A nanobody against a Synechococcus monooxygenase domain protein

The target was an antibiotic biosynthesis monooxygenase domain protein from an unclassified Synechococcus, possibly represented here by a single domain.

Target sequence: MSTCPSPPGPIAIEHLCFRVPPGGQAAFLEQDERVWGSALRRHPGFLGKEVWLDQEDPELVHLILRWASRADWKAFPSEQVEALDRQMRPFYVRLEQAKEYQLWQPGPSAGTGKQD

Starting nanobody: EVQLVESGGGLVQPGGSLRLSCAASGFSIEDYDMSWVRQAPGKGLEWIGTIYASGYTYYNPSLKSLVTISRDNSKNTLYLQMNSLRAEDTATYYCAAKRALTWHRPDKPKRYWGQGTTVTVSS

The site comprised a hydrophobic region around target L16, W36 and W73, a charged helical stretch bearing E82, R86 and R89, and a strand running from V93 to A98. Numbering is sequential along each chain and follows no antibody scheme.

All structures and binding outcomes were computational predictions, and none was measured. Each round applied edits to the working design, the highest-ranked nanobody up to that point.

1. The first round made T102I+H104M in CDR3, where T102 had grazed target L95 and A98, and H104 target K74 and V81. The variant ranked higher and became the working design. I102 rested against target E82 and D85, and M104 against W73, F76 and V81. Fuller packing probably helped, though neither edit could be credited alone.

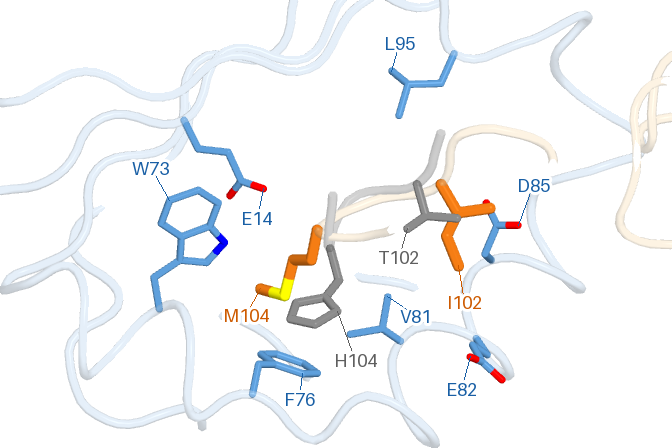
T102I+H104M, with old side chains in gray, new ones in orange, and target residues including W73, F76, V81, E82 and D85 in blue. In every panel, a dashed line is a polar contact in that particular model; the description keeps to bonds found in a majority of the models.

2. Y58S+P106Y replaced a CDR2 tyrosine lying against target V93 and a CDR3 proline with no lasting contact. The calculation favored the pair, and both edits were kept. Y106 hydrogen-bonded to target E14 and met L16, W73 and A98. These gains may have outweighed the losses, since S58 had no steady partner and binder L101 left target Q97.

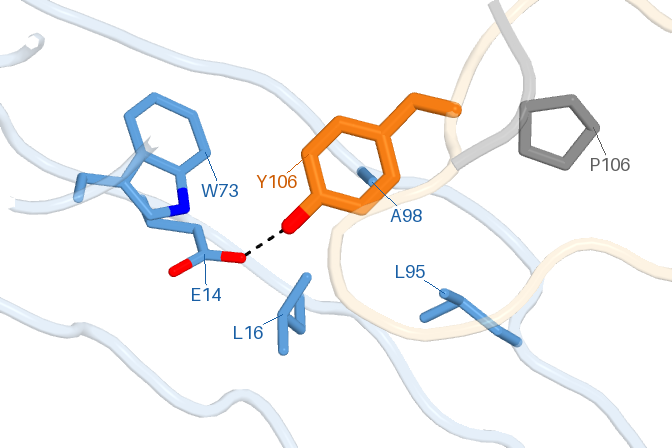
P106Y beside target E14, L16, W73 and A98.

3. W103R+M104H altered two neighbors. W103 had hydrogen-bonded to target E14 amid L16, W36, L40 and L65, while M104 touched target W67, W73, F76 and V81. Predicted binding was about the same, and the working design stood. R103 lay along target L16, F18 and W36 and formed a salt bridge with D32. H104 lost target W67 but hydrogen-bonded to E14 and W73. Both edits may have been neutral, or their effects may have cancelled.

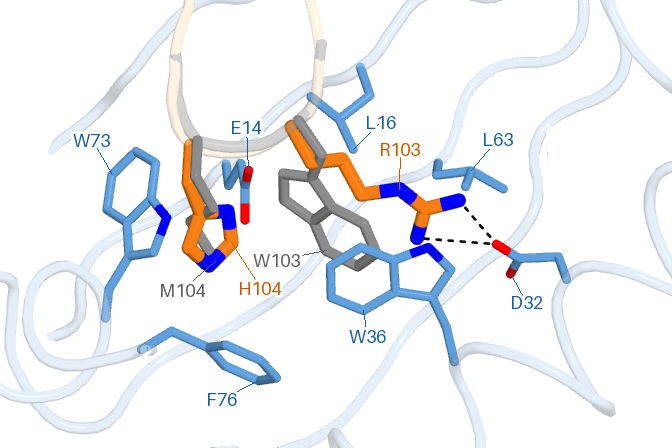
W103R+M104H among target E14, L16, D32, W36 and W73.

4. S54R+M104W enlarged the same methionine and a CDR2 serine that touched target V93 and hydrogen-bonded to its backbone. The variant ranked far lower and was dropped. The model could not place it reliably, so crowding by the larger side chains remained a conjecture.

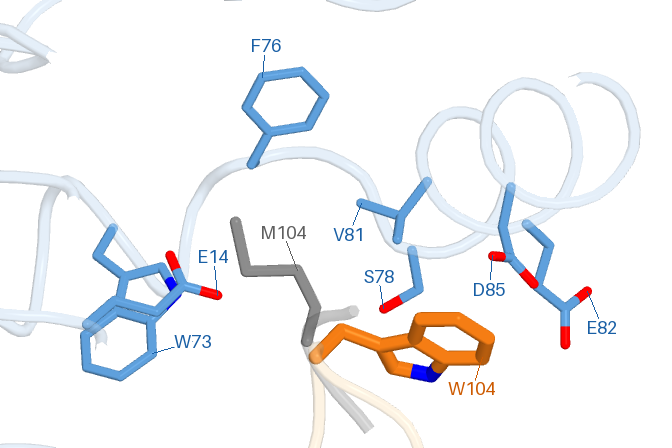
M104W near target W73, F76, V81 and E82.

5. Y56S+R105A shortened two residues. Y56 in CDR2 had covered target P21, Y92 and V93 and hydrogen-bonded to the P90 backbone, and R105 in CDR3 had formed a salt bridge with target E82. The edits were predicted to impair binding greatly and were discarded. S56 kept only target V93, A105 brushed A98, and binder Y106 left target W73. Losing the ring, the charge pair or both probably accounted for the decline.

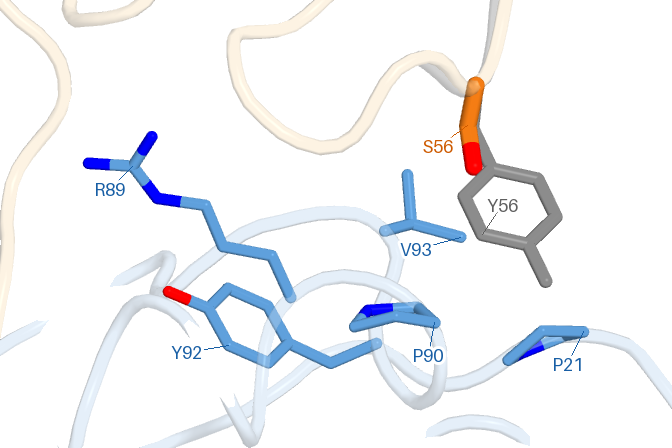
Y56S facing target P21, P90, Y92 and V93.

6. Y56K+Y106R put positive charges in place of the tyrosine over target P21, Y92 and V93 and the one bonded to target E14. Expected to be a much weaker binder, the variant was set aside. K56 retained only target V93, and R106 skimmed K74 and S78. Flexible charged chains apparently substituted poorly for one or both rings.

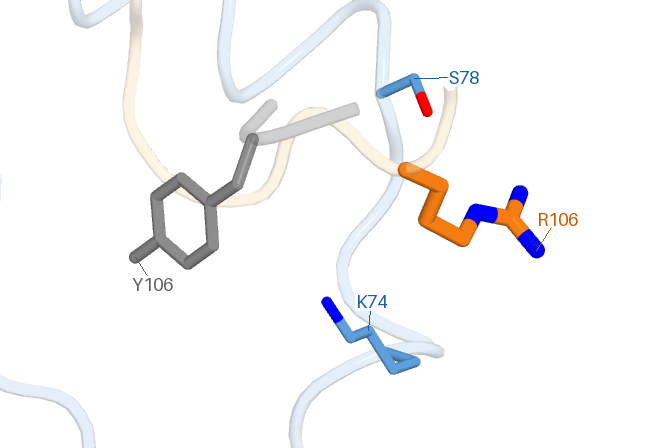
Y106R near target K74 and S78, with the old binder laid onto the new pose.

7. E30D+S54M changed the serine bonded to target V93 and a CDR1 glutamate that had a salt bridge to target R86 and a backbone hydrogen bond to R89. The calculation strongly disfavored the pair, and neither was kept. M54 touched target R89, Y92 and V93 without the serine's hydrogen bond. D30 kept its backbone bond, but salt bridges vanished from binder positions 30 and 31 to target R86, and from binder R99 to target E82. A shorter acid or a bulkier residue at 54 may have disturbed the fit along the helix.

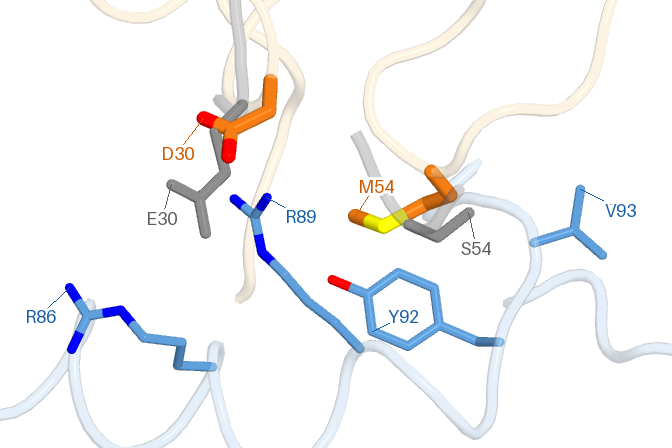
E30D+S54M with target R86, R89, Y92 and V93.

8. I102V+M104H trimmed the isoleucine against target E82 and D85 and replaced the methionine among W67, W73, F76 and V81. This variant ranked far lower, leaving the working design unchanged. V102 held only target D85, while H104 lay against A98 and bonded to its backbone. Unlike in round 3, the histidine left the aromatic cluster, suggesting that its fit depended on its neighbors.

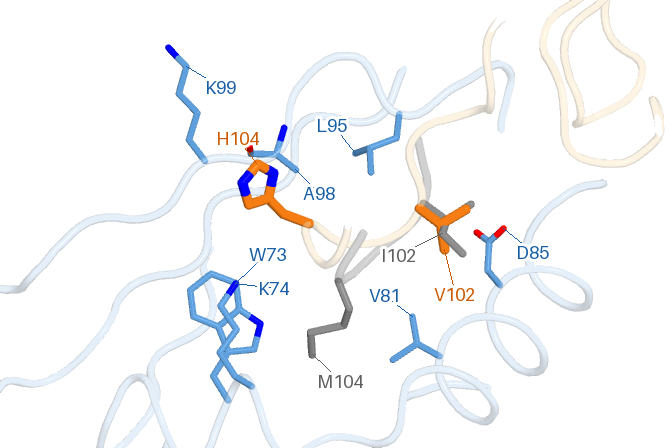
I102V+M104H near target W73, V81, D85 and A98.

9. Y52N+Y56S removed two CDR2 rings. Y52 had leaned on target V93 and R94, hydrogen-bonding to the latter, and Y56 had spanned P21, Y92 and V93. Predicted binding fell sharply, and the edits were rejected. No dependable pose emerged, so the loss of aromatic packing was only a plausible cause.

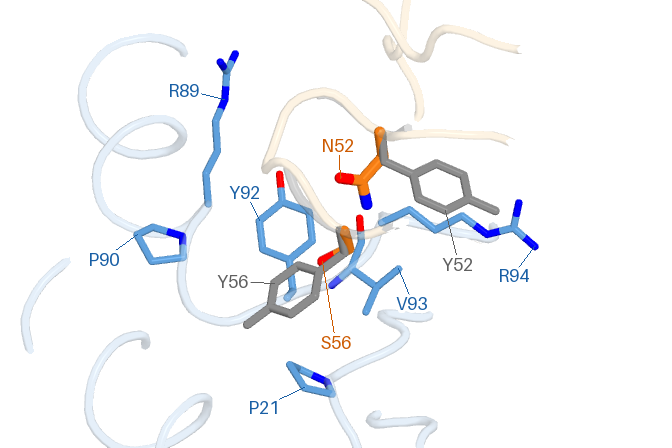
Y52N+Y56S laid onto the earlier design's pose, beside target P21, Y92, V93 and R94.

10. E30D+Y56H shortened the acid paired with target R86 and exchanged the tyrosine bonded to the target P90 backbone. The variant ranked lower and was not retained. D30 only grazed target R89, and H56 kept P21 and V93 but lost Y92 and the hydrogen bond. Although chemically similar to the originals, both replacements seemed to lack their reach.

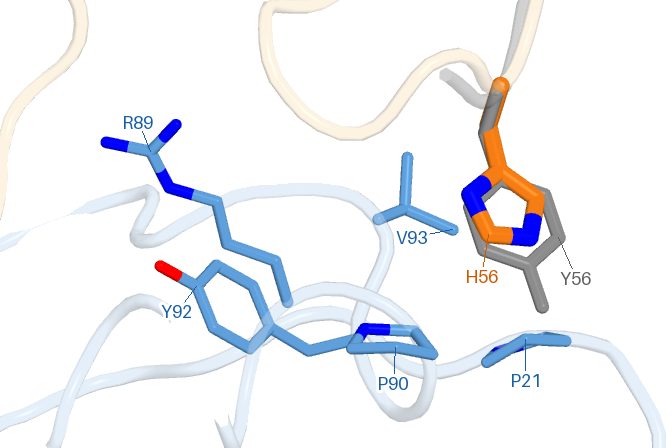
Y56H against target P21, P90, Y92 and V93.

11. D31N+R99H replaced a CDR1 aspartate paired with target R86 and R89 and a CDR3 arginine paired with target E82. The edits were predicted to impair binding and went no further. N31 still hydrogen-bonded to both target arginines, but H99 scarcely reached E82, and binder Y52, Y56 and W103 also lost contacts. Neutral hydrogen bonds probably could not make up for the missing charge pairs.

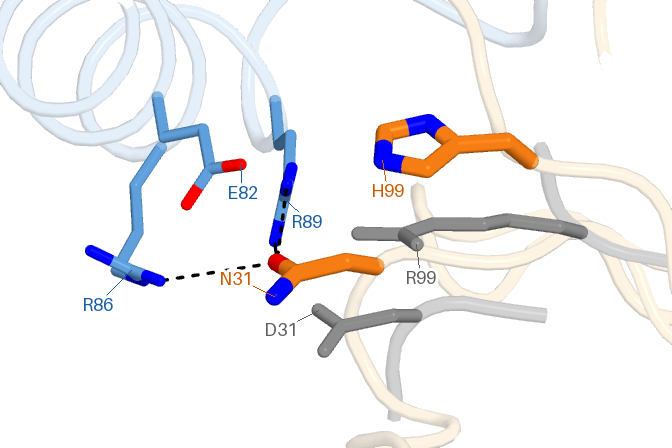
D31N+R99H opposite target E82, R86 and R89.

12. Y52K+R99F exchanged the tyrosine on target V93 and R94 and the arginine paired with target E82. The result was heavily disfavored by the calculation and abandoned. Its pose was too uncertain to interpret, although a lysine near target R94 might have been repelled, and phenylalanine could offer no salt bridge.

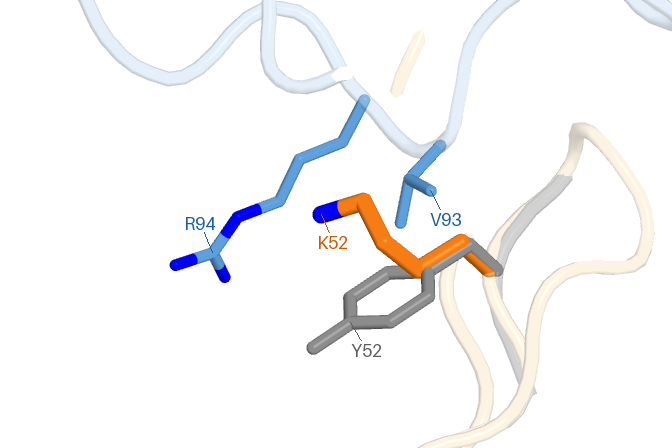
Y52K laid onto the earlier design's pose, next to target V93 and R94.

13. S54Q+Y56L replaced the residues hydrogen-bonded to the target backbone at V93 and P90, respectively. The variant was expected to bind much more weakly, and the working design stayed. With no trustworthy pose, contacts could not explain the result, but it fitted a preference for a small residue at 54 and tyrosine at 56.

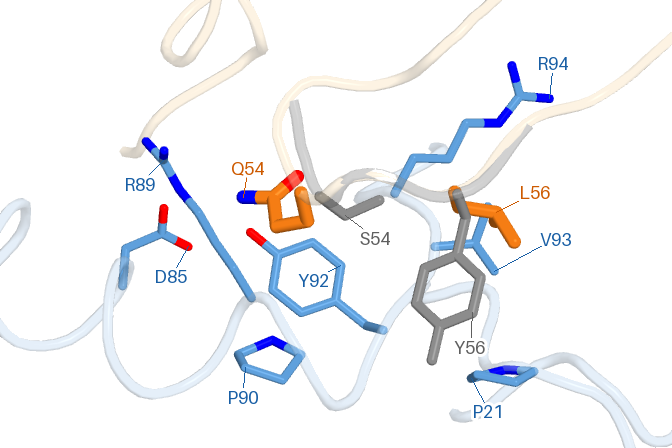
S54Q+Y56L laid onto the earlier design's pose, with target P21, P90, Y92 and V93.

14. E30W+M104W put tryptophans in place of the acid paired with target R86 and the methionine in the target's aromatic cluster. The pair ranked lower and was dropped. W30 merely brushed target R89, and W104 kept only W73 and V81. Binder W103 lost target L40 and L65, and binder R105 lost E82. Besides the missing negative charge, added bulk may have displaced CDR3.

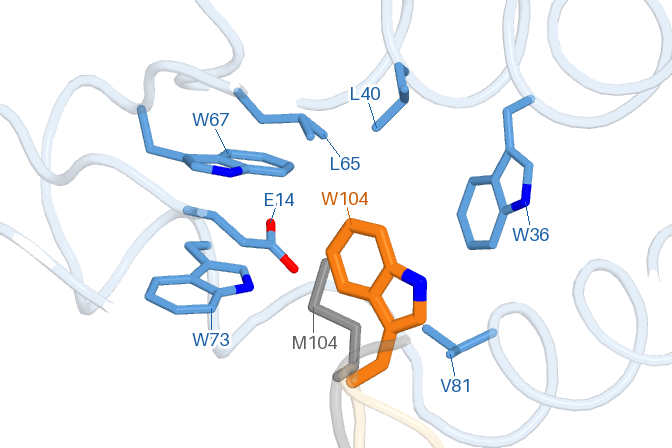
M104W amid target W36, L40, W67, W73 and V81.

15. Y52A+Y56H reduced the tyrosines that together covered target P21, Y92, V93 and R94. A weaker binder was predicted, so neither edit was adopted. A52 hardly reached target V93, which was also the only partner left to H56. Thinner coverage of the strand and lost hydrogen bonds were the likely costs.

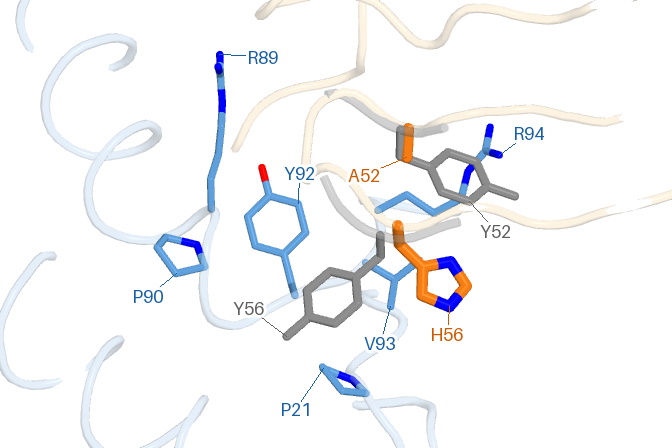
Y52A+Y56H along target P21, Y92, V93 and R94.

16. W103R+Y106P replaced two aromatic residues that both touched target L16 and hydrogen-bonded to E14. The edits were predicted to improve binding and entered the working design. R103 again ran along target L16, F18 and W36 to pair with D32, while P106 lightly touched K74 and A98. Binder L101 regained target Q97. Arginine probably suited this region by offering a hydrocarbon stem to its walls and a charged tip to its acid, though the restored proline may also have helped shape the loop.

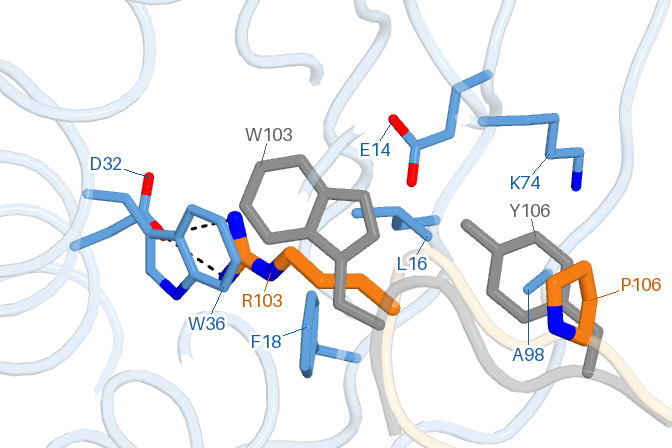
W103R+Y106P with target L16, F18, D32, W36 and A98.

17. R103W+M104H replaced the arginine paired with target D32 and the methionine now touching target W36, W67, W73, F76 and V81. The calculation disfavored the variant, and it was discarded. W103 met target L16, F18, W36 and L63, while H104 bonded to E14 but lost W36 and W73. The missing salt bridge, reduced packing at 104, or both could explain the decline.

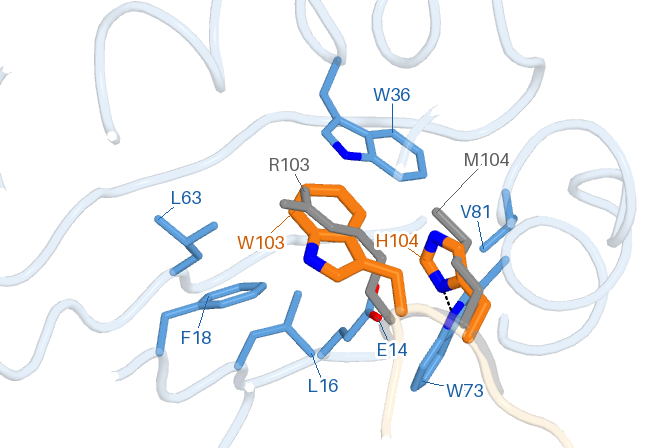
R103W+M104H among target E14, L16, F18, W36 and V81.

The best design was that of round 16, which differed from the start by Y58S+T102I+W103R+H104M. It ranked far higher than the starting nanobody, and its interface was predicted with confidence.

Final nanobody: EVQLVESGGGLVQPGGSLRLSCAASGFSIEDYDMSWVRQAPGKGLEWIGTIYASGYTSYNPSLKSLVTISRDNSKNTLYLQMNSLRAEDTATYYCAAKRALIRMRPDKPKRYWGQGTTVTVSS

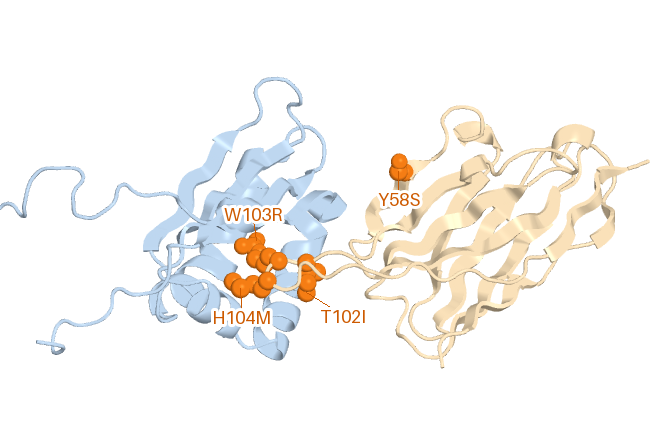
The final complex, with the target pale blue, the binder pale orange, and side chains that differ from the start as orange spheres.

The predictions favored a binder that matched each part of the site, although paired edits left individual preferences as inferences. In CDR3, they favored a long cation at 103 reaching target D32, a flexible hydrophobic residue at 104 among the target's aromatic rings, and aliphatic packing from L101 and I102. In CDR2, tyrosines at 52 and 56 and a small hydrogen-bonding serine at 54 held the region around target V93. Along the helix, the binder's acidic E30 and D31 complemented target R86 and R89.

The changes to avoid, by these predictions, were removing those two tyrosines, enlarging binder position 54, placing tryptophan or usually histidine at 104, and shortening or neutralizing the CDR1 acids. Variants lacking binder R99 or R105 also ranked lower, whereas the tyrosines at 58 and 106 were dispensable.